User: The target is a DUF1877 domain-containing protein from Archangiaceae, possibly a single domain of it: MQITTWFIAKEDEAEAIASIVTTEEHAPEEWTFIEFPLIEMELMALSAALRGTESVSGQSTMEEPLVFDEEGLIVARVVDSFIRALAQITTESEPALADAWAEKMDRDHQEPEQLREYLSQLAGFARQAIERRSPVLSLVTF

The starting design is an 82-residue minibinder: SDEEKIKILKRILERIIEILEERKRKGEITEEQEKLLNEAQFLVMMGEEWLRKLEPKERRRKIRKFLEKFRRKLKEVERESQ

Where do they meet?

Advisor: The binder's second helix lies across target Glu40, Met62, Pro65, Phe68, Ile74 and Phe142. Its third helix meets target Phe68 and the acidic loop around Glu70. All structures and binding effects here are computed, not measured. Each candidate is compared with the baseline, the best design so far.

User: Is complex formation favoured or disfavoured by Glu39Asp + Leu51Ile?

Advisor: It is predicted to be disfavoured, so the baseline stays. Binder Glu39 originally touches target Phe142, while Leu51 grazes target Phe68. The candidate has no reliably placed complex, so its contacts cannot explain the loss.

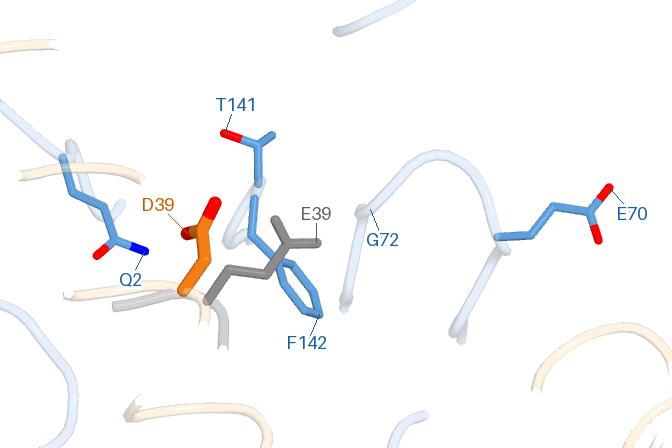
Glu39Asp near target Glu70, Gly72 and Phe142, with the old side chain gray, the new one orange and target residues blue. In every panel, a dashed line is a polar contact in that particular model; a bond that most other predictions lack is treated as absent in the text.

User: What does Phe42Tyr do to binding?

Advisor: Nothing notable is predicted, and it is not kept. Tyrosine preserves the ring's contacts with target Glu40, Met62, Ile74 and Phe142, adding contact with Val140 and a hydrogen bond to the Glu40 backbone. Binder Lys62 loses its hydrogen bond to the target Phe68 backbone, which may offset the gain.

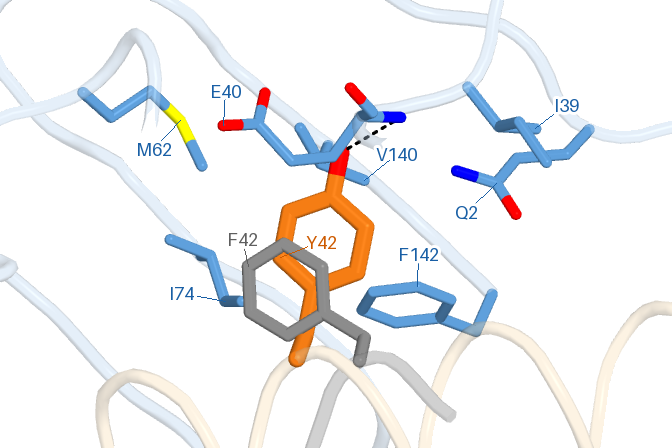
Phe42Tyr among target Glu40, Met62, Ile74, Val140 and Phe142.

User: How does the Met45Glu + Arg61Lys variant bind compared with the baseline?

Advisor: About equally well in the prediction, so the baseline stands. Binder Glu45 still touches target Met41 and Met44, trading contact with Glu40 for hydrogen bonds to Ser57 and the Gly58 backbone. Binder positions 61 and 62 lose salt bridges to target Glu70, while Lys65 gains one. These exchanges may roughly cancel.

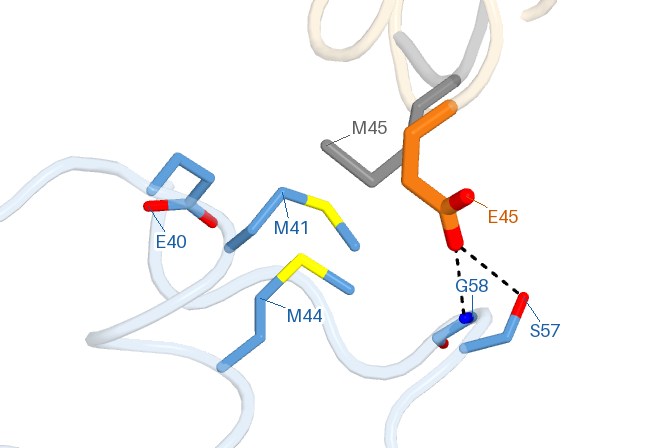
Met45Glu beside target Met41, Met44, Ser57 and Gly58.

User: Does Gly47Leu favour or disfavour complex formation?

Advisor: It strongly disfavours it in the model and is dropped. Binder Gly47, in the second helix, has no lasting target contact, and the leucine version yields no dependable complex. There may be no room for a bulky side chain here, though contacts cannot confirm that.

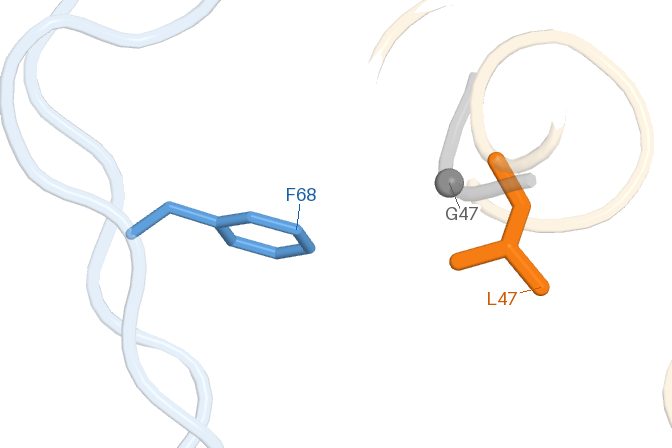
Gly47Leu near target Phe68.

User: What does Glu39Phe do to binding?

Advisor: It greatly strengthens predicted binding and becomes the baseline. Glutamate touches only target Phe142, whereas phenylalanine also reaches Glu70 and Gly72. The ring probably fills this space better and removes a negative charge beside an acidic loop. Binder Lys69 also exchanges a hydrogen bond to the target Glu70 backbone for a salt bridge with Glu71, while binder Lys62 loses its bridge to Glu70.

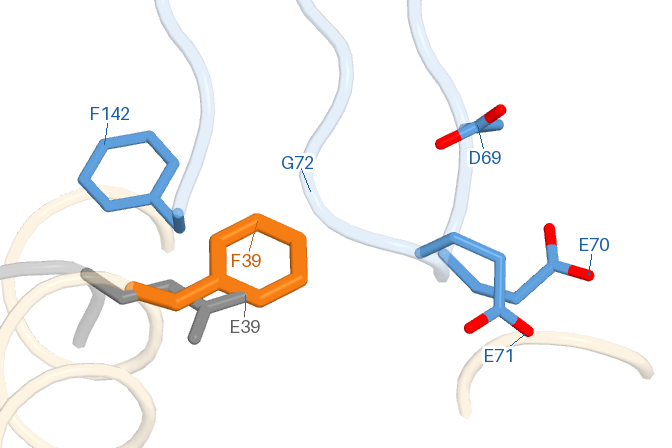
Glu39Phe beside target Glu70, Gly72 and Phe142.

User: How does Phe39Glu + Trp50Phe + Phe66Leu compare with the baseline?

Advisor: It is predicted to bind far more weakly and is set aside. Binder position 39 again touches only target Phe142, and Leu66 loses target Phe68 and Asp69. Binder Phe50 keeps tryptophan's contacts with target Pro65, Phe68 and Ile74. New salt bridges to target Glu70 do not compensate. Undoing Glu39Phe probably contributes, but the three effects are entangled.

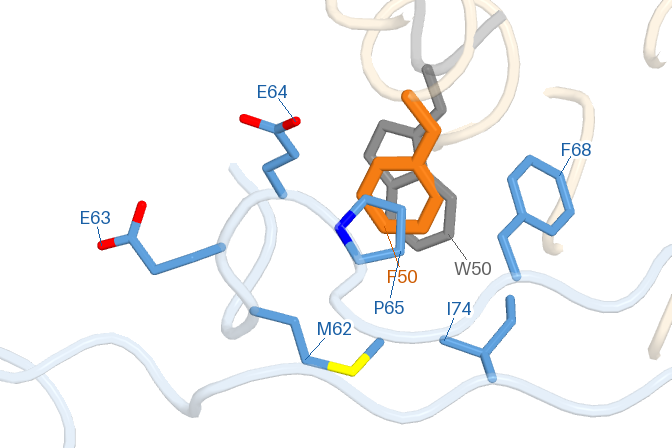
Trp50Phe near target Pro65, Phe68 and Ile74.

User: Is complex formation favoured or disfavoured by Trp50Phe alone?

Advisor: Disfavoured, by prediction, so tryptophan stays. The smaller ring retains target Pro65 and Phe68 but no longer reaches Ile74, and binder Phe42 and Met45 lose contact with target Glu40. In this setting, the larger ring seems to seat the helix better.

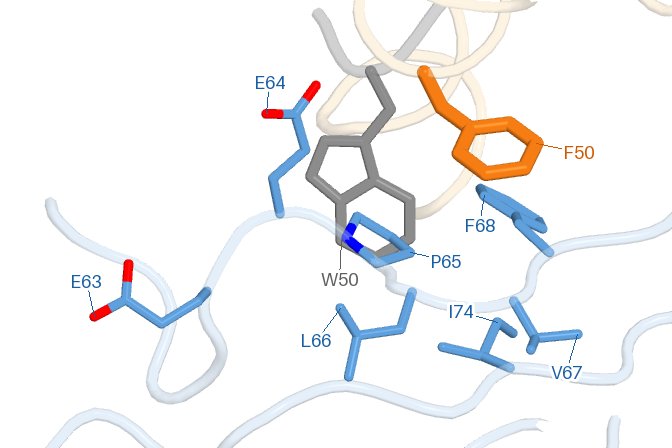
Trp50Phe with target Pro65, Val67, Phe68 and Ile74.

User: What does Phe42Tyr + Met46Tyr + Trp50Phe do to binding?

Advisor: It strengthens computed binding, and all three substitutions enter the baseline. Binder Met46 touches just target Ser60, whereas Tyr46 also lies against Glu40, Met62 and Pro65, hydrogen-bonding to Glu40 and the Met62 backbone. Binder Tyr42 again bonds to the target Glu40 backbone, and Phe50 trades target Ile74 for Val67.

Neither Phe42Tyr nor Trp50Phe helps alone, which points toward Tyr46, but the rings may work only in combination.

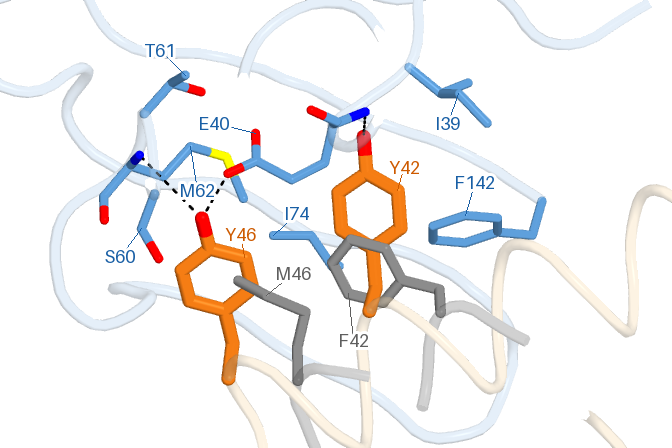
Phe42Tyr + Met46Tyr around target Glu40, Ser60, Met62 and Ile74.

User: How does the Phe66Gln variant bind relative to the baseline?

Advisor: Much more weakly, the model says, so it is discarded. From the third helix, binder Phe66 rests against target Phe68, Asp69 and Glu70. Glutamine keeps only Glu70, suggesting that a flexible polar side chain cannot replace the ring's broad nonpolar face.

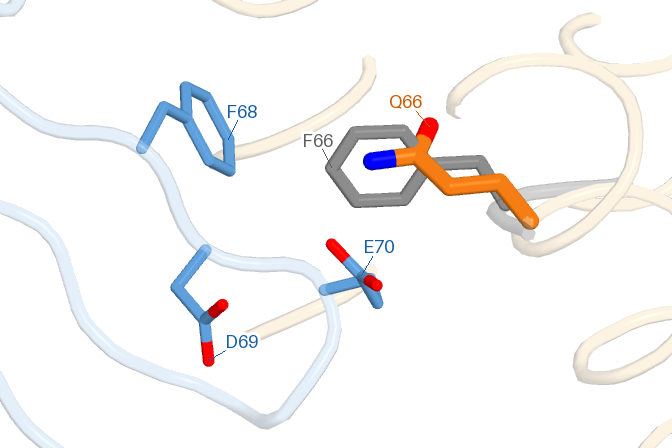
Phe66Gln facing target Phe68, Asp69 and Glu70.

User: Is formation favoured or disfavoured by Tyr46Phe + Glu49Pro + Phe50Tyr?

Advisor: Neither; predicted formation is essentially unaffected, and the baseline remains. Binder Phe46 loses the hydrogen bonds but keeps the ring contacts, and Tyr50 touches the same target residues as Phe50. Pro49 removes a negative charge beside target Glu64, although binder Lys53 loses its salt bridge there. Ring packing at 46 may matter more than the hydroxyl, unless a gain elsewhere masks the loss.

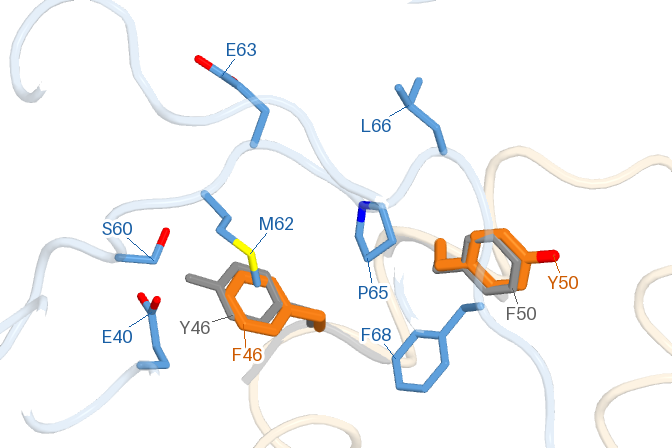
Tyr46Phe + Phe50Tyr near target Glu40, Met62, Pro65 and Phe68.

User: What does Phe66Tyr do to binding?

Advisor: It sharply weakens predicted binding, so phenylalanine stays. Tyrosine gains a hydrogen bond to the target Asp69 backbone but loses contact with Phe68. Binder Tyr46 also loses its bond to the target Met62 backbone. Accommodating the hydroxyl may push the ring out of place, costing more than the new bond returns.

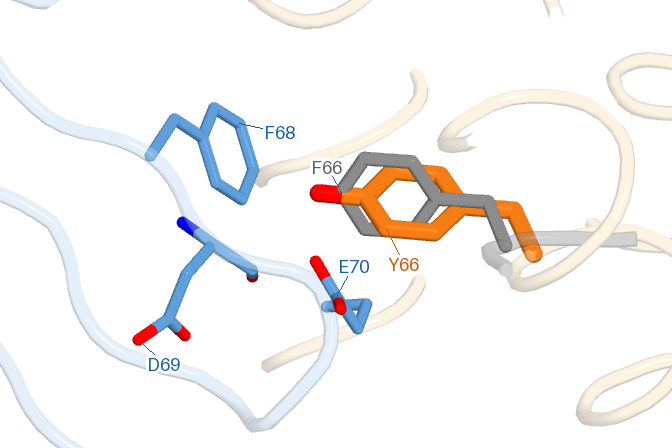
Phe66Tyr against target Phe68, Asp69 and Glu70.

User: How does Glu49Pro + Lys57Glu bind compared with the baseline?

Advisor: More tightly in the prediction, and both substitutions carry forward. Binder Pro49 touches target Glu64 without glutamate's like-charge repulsion. Binder Lys53 swaps its salt bridge with target Glu64 for a hydrogen bond to the Pro65 backbone, and binder Lys65 gains a bridge to target Glu70.

Binder position 57 has no lasting target contact either way. Charge relief is plausible, but Glu49Pro also appears in an earlier neutral candidate, so neither substitution earns sole credit.

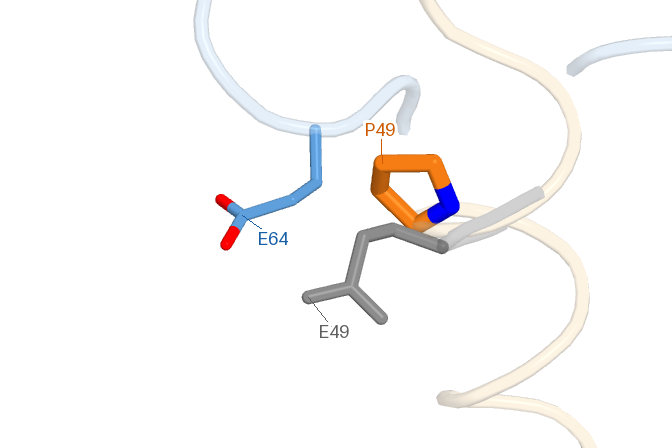
Glu49Pro next to target Glu64.

User: Does Asn38Asp + Phe66Met + Lys69Glu favour or disfavour the complex?

Advisor: The complex is predicted to be heavily disfavoured, and the baseline holds. Binder Asp38 keeps asparagine's contacts with target Gln2, Ile39 and Phe142. Binder Met66 retains target Phe68 and Glu70 but loses Asp69. Binder Glu69 gives up lysine's hydrogen bond to the target Glu70 backbone and salt bridge with Glu71. Losing the ring and reversing the charge are both plausible causes.

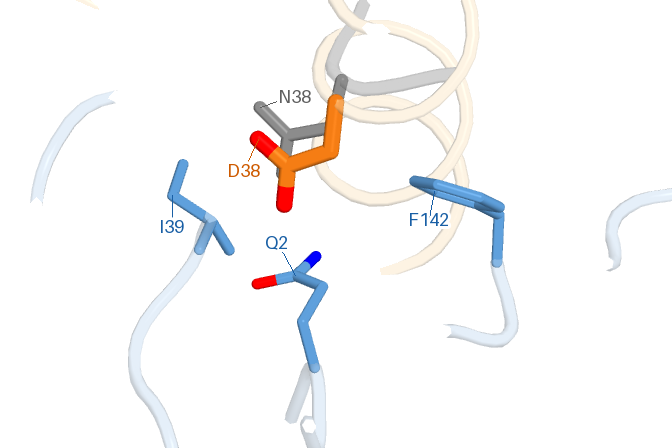
Asn38Asp beside target Gln2, Ile39 and Phe142.

User: What does Lys69Met do to binding?

Advisor: It weakens modelled binding and is not adopted. Methionine still leans against target Glu70, but cannot make the backbone hydrogen bond or the salt bridge to Glu71. Lysine's charged tip therefore seems to contribute beyond its length.

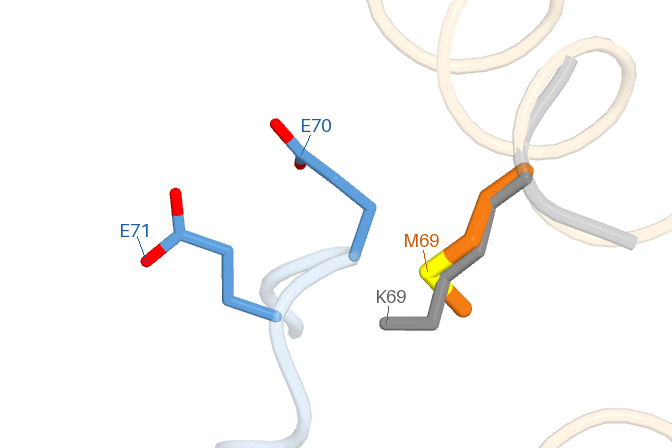
Lys69Met near target Glu70 and Glu71.

User: How does the Lys35Arg variant compare with the baseline?

Advisor: It is expected to bind about as well, so lysine remains. Binder Lys35 touches target Gln2, while arginine touches Phe142 instead. This edge of the interface appears to accept either long basic side chain.

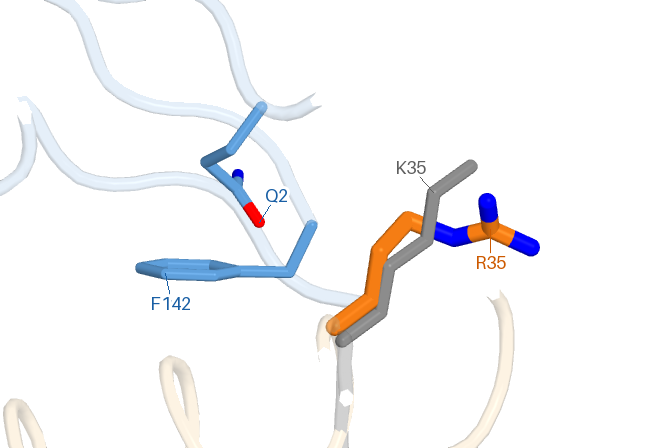
Lys35Arg near target Gln2 and Phe142.

User: Is formation favoured or disfavoured by Glu34Asp + Asn38Asp + Tyr46Pro?

Advisor: Strongly disfavoured in the prediction, leaving the baseline unchanged. Binder position 34 loses a faint contact with target Gln2, and position 38 loses its hydrogen bond there. Binder Pro46 only brushes target Glu40 and Ser60, abandoning Met62 and Pro65, while Tyr42 loses its hold on Glu40. Proline removes a large ring and may distort the helix, making it the likeliest cause, though it is not tried alone.

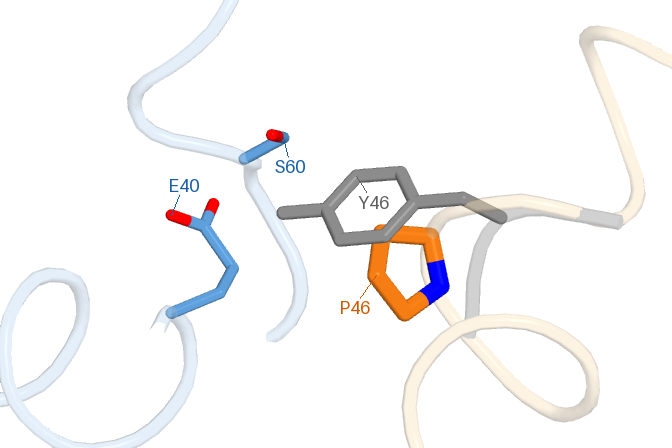
Tyr46Pro near target Glu40 and Ser60, with the old binder laid onto the new pose.

User: Which design is best overall?

Advisor: The one carrying Glu39Phe + Phe42Tyr + Met46Tyr + Glu49Pro + Trp50Phe + Lys57Glu. It is predicted to bind far better than the starting design, with a confidently modelled interface.

Its sequence is: SDEEKIKILKRILERIIEILEERKRKGEITEEQEKLLNFAQYLVMYGEPFLRKLEPEERRRKIRKFLEKFRRKLKEVERESQ

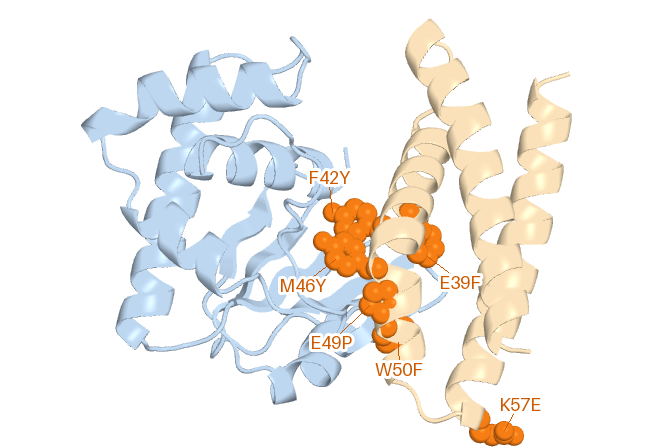
The whole final complex, with the target pale blue, the binder pale orange and side chains that differ from the start as orange spheres.

User: What does this target want from a binder?

Advisor: The predictions favour a row of aromatic rings along the binder's second helix. Phe39 spans target Phe68, Glu70, Gly72 and Phe142. Phenylalanine or tyrosine at 42 sits among target Met62, Ile74 and Phe142, and Tyr46 covers target Glu40, Met62 and Pro65. A ring at 50 meets target Pro65 and Phe68, with phenylalanine favoured only alongside Tyr42 and Tyr46.

On the third helix, they favour phenylalanine at 66, where even tyrosine fares badly, and lysine at 69 facing target Glu70 and Glu71. An uncharged residue at 49, beside target Glu64, may also help.

They argue against acidic residues at binder positions 39 and 69, leucine in place of Gly47, and probably proline at 46. Extra hydrogen bonds or salt bridges do not appear to make up for lost aromatic packing.